A tryptophan lies at the heart of a largely helical site on the target, a DNA alkylation repair protein from Pseudomonadota. The binder is an 89-residue minibinder. All structures and binding outcomes here are computed predictions, not laboratory measurements.

Target sequence: MKEANILTRKLINLFPEVEVRNTAKSILDSYGVESYEQEPVRVRLAIIKLSGSDIEELRKTTKAAKKDFRDILSWAEYPRQSIKWSFTNGLKNKKLAKKDRAEYKKWLNTY

Starting binder: MSLIEEFLEKFAKAVKAFHEDPSQKTLEEIANLLKDVLEKLEIEDYEELKKESIRVVEEEQKNPVLKKALKEAVEDLVDEFKKEKEAKQ

This is the structural model for those sequences.
């Protein structure tokens, strides 16, 4: 699975120490246990992108994903478009979304 | 206390709330506070407001992705309001 392999690689790079990485995996695996928690690998990648190497950010972001995973996907995958949408009256900007998508694909393929 | 100082106190609390409990509701409070103060301020105060709002985002939001996006959204909103006020002069 491409995304699962990417997630494993990101976790190793962000949390090189095994005990910390196992804690991070435990936090992430708490998303997807409920039947309504969709796309667990995609959402876990989004959580990692937003949280970086900070365990406390990982906890907060995972909690937020369990409340509404669509917000986490939007902010991680389309940060410019989704954040600006809340500041405007729902006006979308295709150029911002295109830039966001290109940057997320690059992040997925970068170590 | 000036209008900007009163706003910055509330804005810092709203940015901190979004950082601690990321949600659409906490994000929208940030946006609404900024829109409300921009409607009240004179155009001459907009650069100070932008600079101080960006400083608050830098201080209160530790997530680098959300920090960058919030700073850009603040800057763009202030610039949009400035252009609209200049067009009505």
């Amino acid at each position: 699975m491409k995304e699962a392999n990417i997630l494993t690689r990101k976790l190793i790079n962000l949390f090189p120490e095994v005990e910390v990485r196992n804690t991070a995996k435990s936090i992430l695996d708490s998303y997807g246990v409920e039947s309504y928690e969709q796309e667990p690998v995609r959402v876990r990648l989004a959580i990692i992108k937003l949280s970086g190497s900070d365990i406390e950010e990982l906890r907060k972001t995972t909690k937020a994903a369990k409340k509404d995973f669509r917000d986490i996907l939007s902010w991680a995958e389309y940060p410019r478009q989704s954040i600006k949408w809340s500041f405007t009256n729902g006006l979308k900007n295709k150029k911002l979304a295109k830039k966001d998508r290109a940057e997320y694909k690059k992040w997925l393929n970068t170590y | 206390m000036s209008l900007i100082e009163e706003f910055l106190e509330k804005f810092a609390k709203a940015v901190k709330a979004f950082h601690e409990d990321p949600s659409q509701k906490t994000l929208e409070e940030i946006a609404n506070l900024l829109k409300d103060v921009l409607e009240k301020l004179e155009i001459e105060d907009y650069e100070e407001l932008k600079k101080e709002s960006i400083r608050v985002v830098e201080e209160e939001q530790k997530n680098p992705v959300l920090k960058k996006a919030l700073k850009e959204a603040v800057e763009d909103l202030v610039d949009e309001f400035k252009k609209e006020k200049e067009a009505k002069q």

Initially, binder Phe18, Pro22 and Leu66 surround target Trp75, while binder helices 2 and 4 cover target Ile83 and Phe87. Each trial modifies the parent sequence, the best design so far. Residues belong to the binder unless assigned to the target.

## Trial 1

F18Y/N63K/D76F is predicted to destabilize the complex. Tyr18 still rests on target Trp75. Loop residue Lys63 trades a hydrogen bond to the target Leu50 backbone for a salt bridge with target Glu57, and Phe76 in helix 4 forfeits the salt bridge to target Lys84. The polar losses may outweigh the gain.

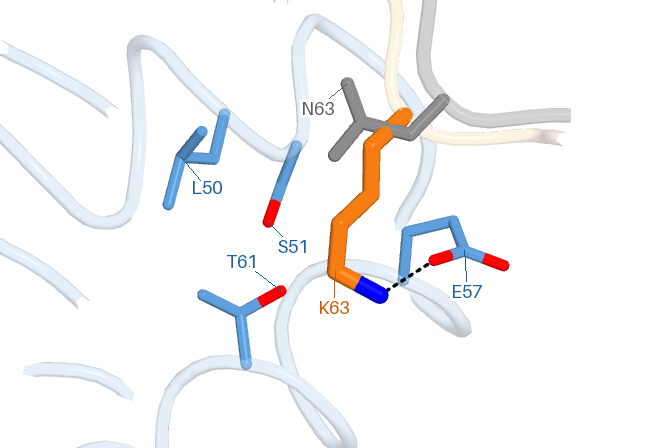
N63K near target Leu50 and Glu57, with the old side chain gray, the new one orange and target residues blue. The close-ups each come from a single predicted structure, whose polar contacts are dashed; the text follows the consensus of the predictions, so the two can differ.

## Trial 2

S23V/N63S/E80K is predicted to be beneficial and becomes the parent sequence. The smaller Ser63 keeps the backbone hydrogen bond to target Leu50 without pressing against that residue, and neighboring Lys62 now meets target Glu57. Val23 only grazes the target, and Lys80 makes no lasting contact. A better loop fit is plausible, although no substitution is tested alone.

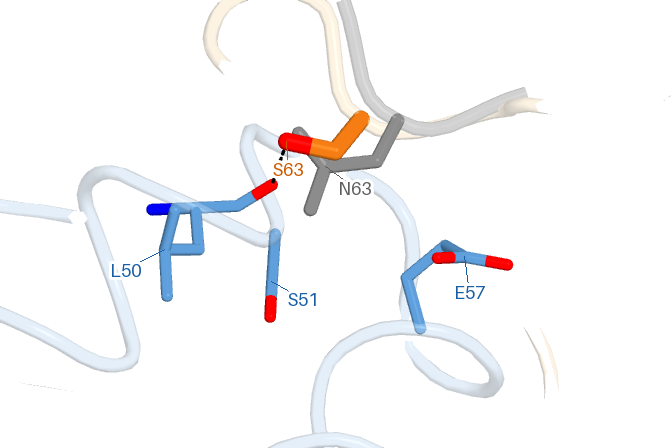
N63S beside target Leu50, Ser51 and Glu57.

## Trial 3

F18W/D21E/L77F is predicted to be harmful. In helix 1, Trp18 reaches target Leu50 as well as Trp75, and in helix 4, Phe77 stays on target Phe87. Glu21 keeps its charge but loses the salt bridge to target Lys67, suggesting that length matters in this loop. Pro22 also leaves target Trp75.

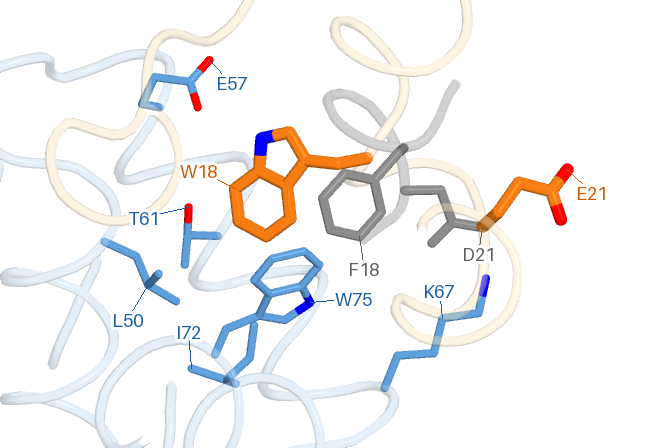
F18W/D21E with target Leu50, Lys67 and Trp75.

## Trial 4

E20H/K35S/L70W is predicted to be strongly deleterious. His20 remains peripheral, while the short Ser35 in helix 2 gives up lysine's contacts with target Phe87 and Asn89. Trp70 touches target Ile83 and Phe87 as leucine does, but its bulk may disturb the fit.

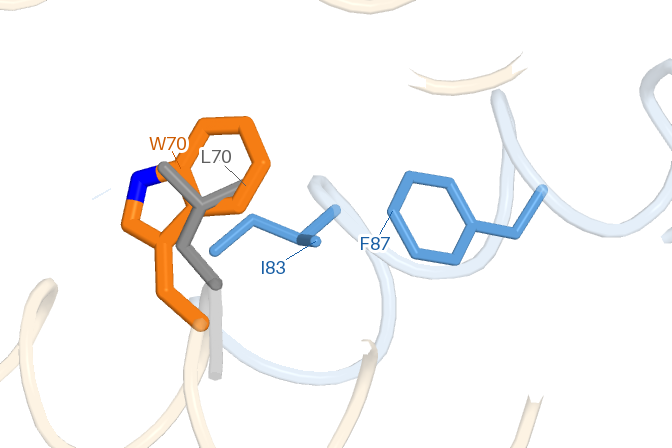
L70W against target Ile83 and Phe87.

## Trial 5

For F18I/H19K, the prediction is a large destabilization. Ile18 retains contact with target Trp75, and Lys19 forms a salt bridge with target Glu57 and a hydrogen bond to target Thr61. However, Pro22, Leu27 and Leu70 each lose packing, so the new charge pair may come at the expense of the wider fit.

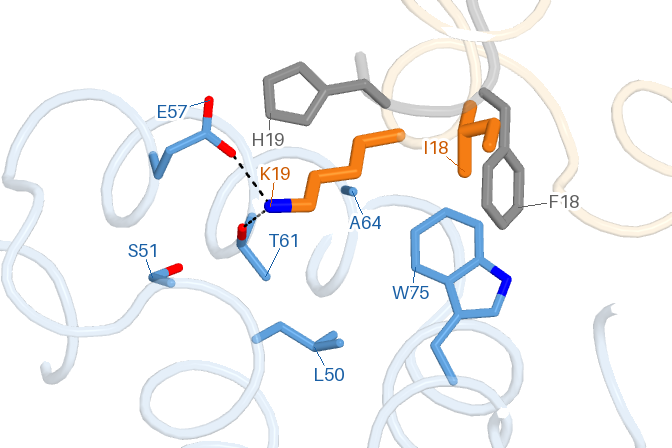
F18I/H19K near target Glu57, Thr61 and Trp75, with the old binder superimposed on the new pose.

## Trial 6

D21E/P22E/L27I is predicted to be very harmful. Neither glutamate holds a contact, so the loop loses its links to target Lys67 and Trp75. In helix 2, Ile27 moves from target Ile83 and Ser86 to target Trp75. Proline's rigid, nonpolar ring probably suits the tryptophan better than a flexible acid does.

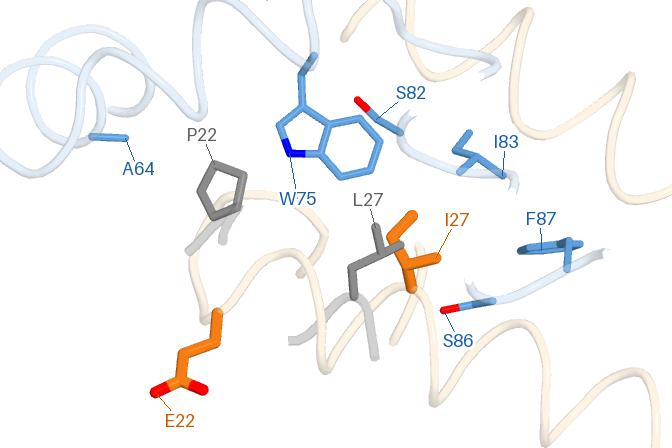
P22E/L27I with target Trp75, Ile83 and Ser86.

## Trial 7

V23W/V65E is predicted to destabilize the complex greatly. Trp23 gains packing against target Trp75. In helix 4, Glu65 pairs with target Lys49 but abandons valine's contacts with target Leu50 and Pro79. Placing a charge at this nonpolar patch may cost more than the salt bridge returns.

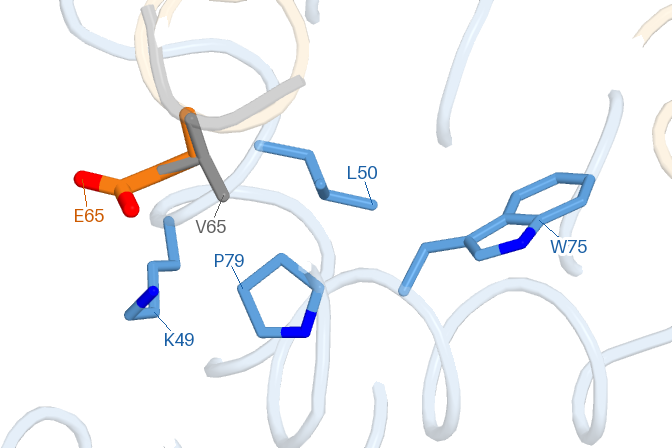
V65E beside target Lys49, Leu50 and Pro79.

## Trial 8

H19K/L66F/L70Y is predicted to be highly deleterious. The variant cannot be placed reliably on the target, so its contacts are unknown. In the parent sequence, Leu66 lies against target Leu50 and Trp75, and Leu70 against target Ile83 and Phe87. Aromatic rings may crowd these spaces, though replacing His19 could also contribute.

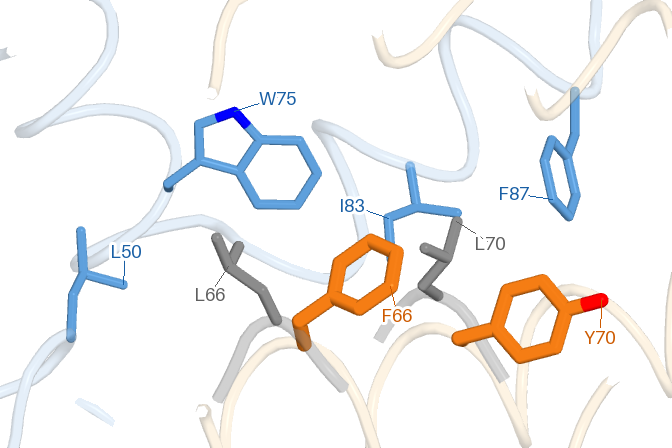
L66F/L70Y with target Leu50, Trp75, Ile83 and Phe87.

## Trial 9

Q24R/D76E is predicted to stabilize the complex, and both substitutions join the parent sequence. In helix 2, Arg24 preserves glutamine's contacts with target Trp85 and Ser86, adding packing against target Trp75 and a hydrogen bond to the target Ser82 backbone. Glu76 keeps the salt bridge to target Lys84 and also lies against it. Greater reach may help at either position.

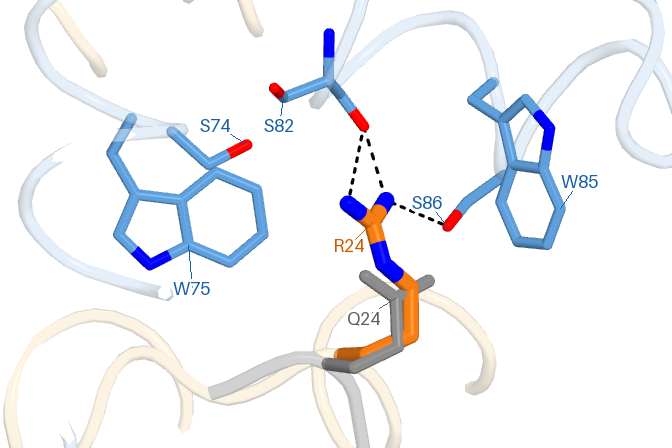
Q24R among target Trp75, Ser82, Trp85 and Ser86.

## Trial 10

A strongly harmful effect is predicted for R24K/L34V/E72L. Lys24 replaces arginine's network with just a backbone hydrogen bond to target Asp71, suggesting that positive charge alone is insufficient. Leu72 in helix 4 cannot form glutamate's salt bridges to target Arg80 and Lys84. Val34 remains marginal to the interface.

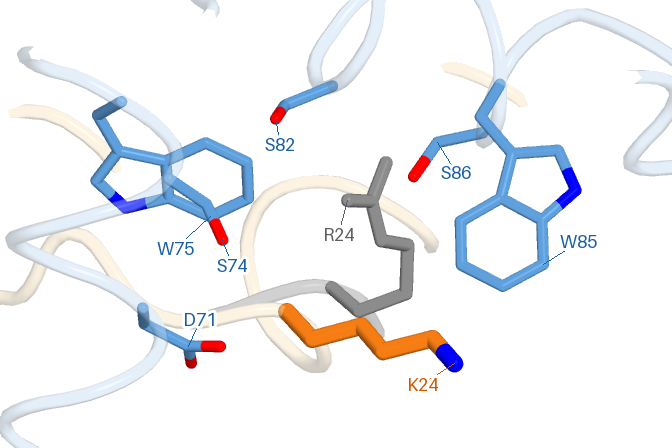
R24K near target Asp71, Trp75 and Trp85.

## Trial 11

E28N/I30V/S63N is predicted to be markedly destabilizing. Asn28 gains a hydrogen bond to target Ser86, Val30 only brushes target Phe87, and Asn63 adds packing against target Leu50 while keeping its hydrogen bond. These local contacts do not explain the result, but His19 and Pro22 lose packing, which may reflect a shifted binder.

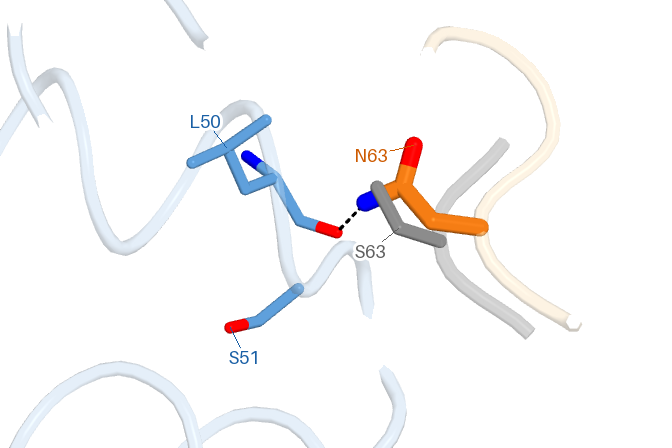
S63N beside target Leu50 and Ser51.

## Trial 12

E20S/S63Y is predicted to be severely deleterious. Position 20 loses only a faint contact with target Lys60. Tyr63 leans on target Leu50 and bonds to target Thr61, but lacks serine's bond to the target backbone. Phe18 and His19 lose packing, perhaps because the large ring displaces helix 1.

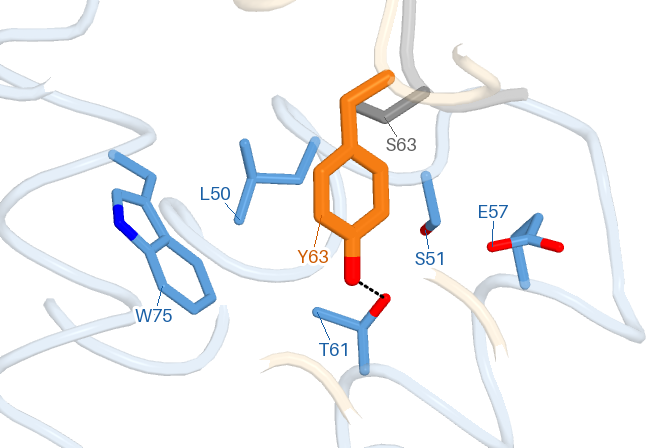
S63Y with target Leu50, Glu57 and Thr61.

## Trial 13

With S63N/E76N, the complex is predicted to be much less stable. Uncharged Asn76 loses the salt bridge to target Lys84. Asn63 again adds contact with target Leu50 while His19 loses packing against target Glu57 and Lys60. This echo of trial 11 suggests that serine fits better, without isolating its effect.

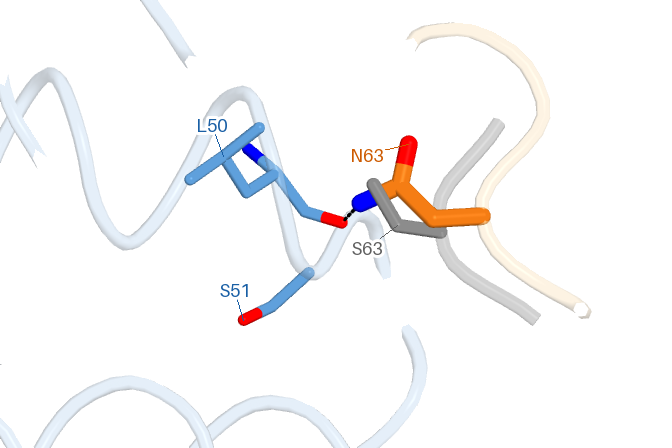
S63N next to target Leu50 and Ser51.

## Trial 14

H19D/R24H/S63T is predicted to be deleterious. Asp19 pairs with target Lys60 but sits near target Glu57, which probably repels it. Of arginine's partners, His24 keeps only target Trp75. Thr63 bonds to target Glu57 and Lys60 instead of the target Leu50 backbone, and these new bonds may partly offset the losses.

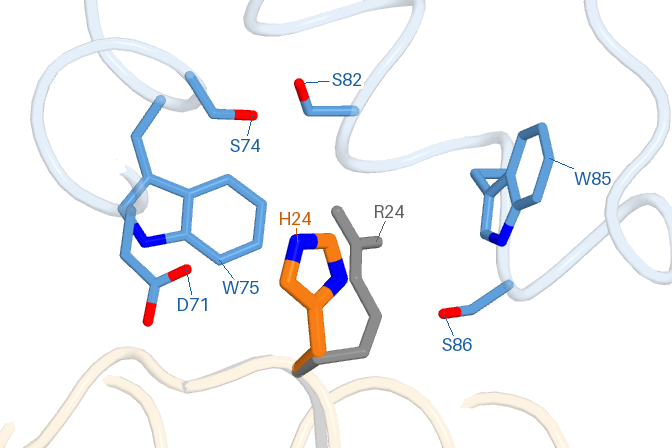
R24H near target Trp75, Ser82, Trp85 and Ser86.

## Trial 15

V23I/K35A is predicted to do substantial harm. Ile23, like valine, hardly reaches target Asp71 and Trp75. Ala35 loses both the packing against target Phe87 and the hydrogen bond to target Asn89. As in trial 4, shortening this lysine is a plausible cause.

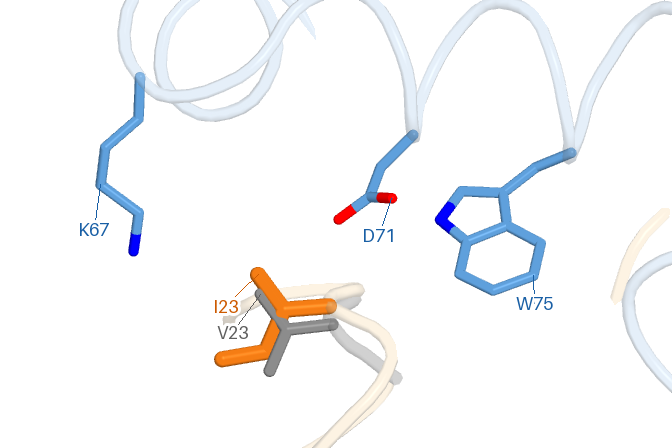
V23I with target Lys67, Asp71 and Trp75.

## Trial 16

P22D/E28Q/E72L is predicted to destabilize the complex severely, and no dependable binding arrangement emerges. In the parent sequence, Glu28 is peripheral, but Pro22 rests on target Ala64 and Trp75, and Glu72 pairs with target Arg80 and Lys84. Losing either set of contacts could account for the outcome.

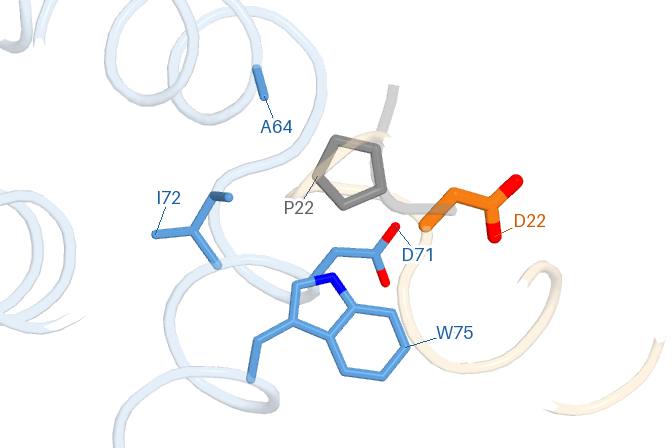
P22D near target Ala64 and Trp75, with the variant superimposed on the earlier design's pose.

## The resulting design

The best design is that of trial 9, carrying S23V/Q24R/N63S/D76E/E80K. It is predicted to form a much more favorable complex than the starting binder, with a confidently modelled interface.

Final binder: MSLIEEFLEKFAKAVKAFHEDPVRKTLEEIANLLKDVLEKLEIEDYEELKKESIRVVEEEQKSPVLKKALKEAVEELVDKFKKEKEAKQ

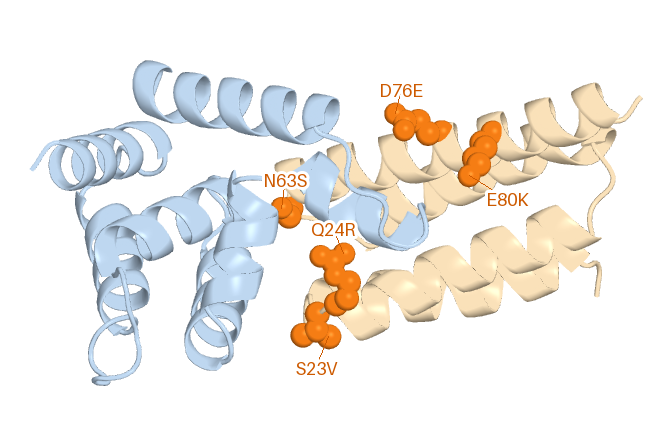
The final complex, with the target pale blue, the binder pale orange and side chains that differ from the start as orange spheres.

The predictions favor a closely fitted nonpolar center. Phe18, Pro22, Leu27 and Leu66 enclose target Trp75, Val65 covers target Leu50 and Pro79, and Ala31, Leu70, Ala73 and Leu77 meet target Phe87. Around this center, they favor arginine at 24 to span target Trp75 and Trp85, histidine at 19 beside target Glu57 and Lys60, a long lysine at 35, and a small serine at 63 bonded to the target backbone. Asp21, Glu72 and Glu76 supply acids for target Lys67, Arg80 and Lys84.

Because every trial combines substitutions, these preferences remain inferences. The predictions argue against acids at 22 or 65, aromatic rings at 66 or 70, larger residues at 63, shortening Lys35, lengthening Asp21, and removing the charge at 72 or 76.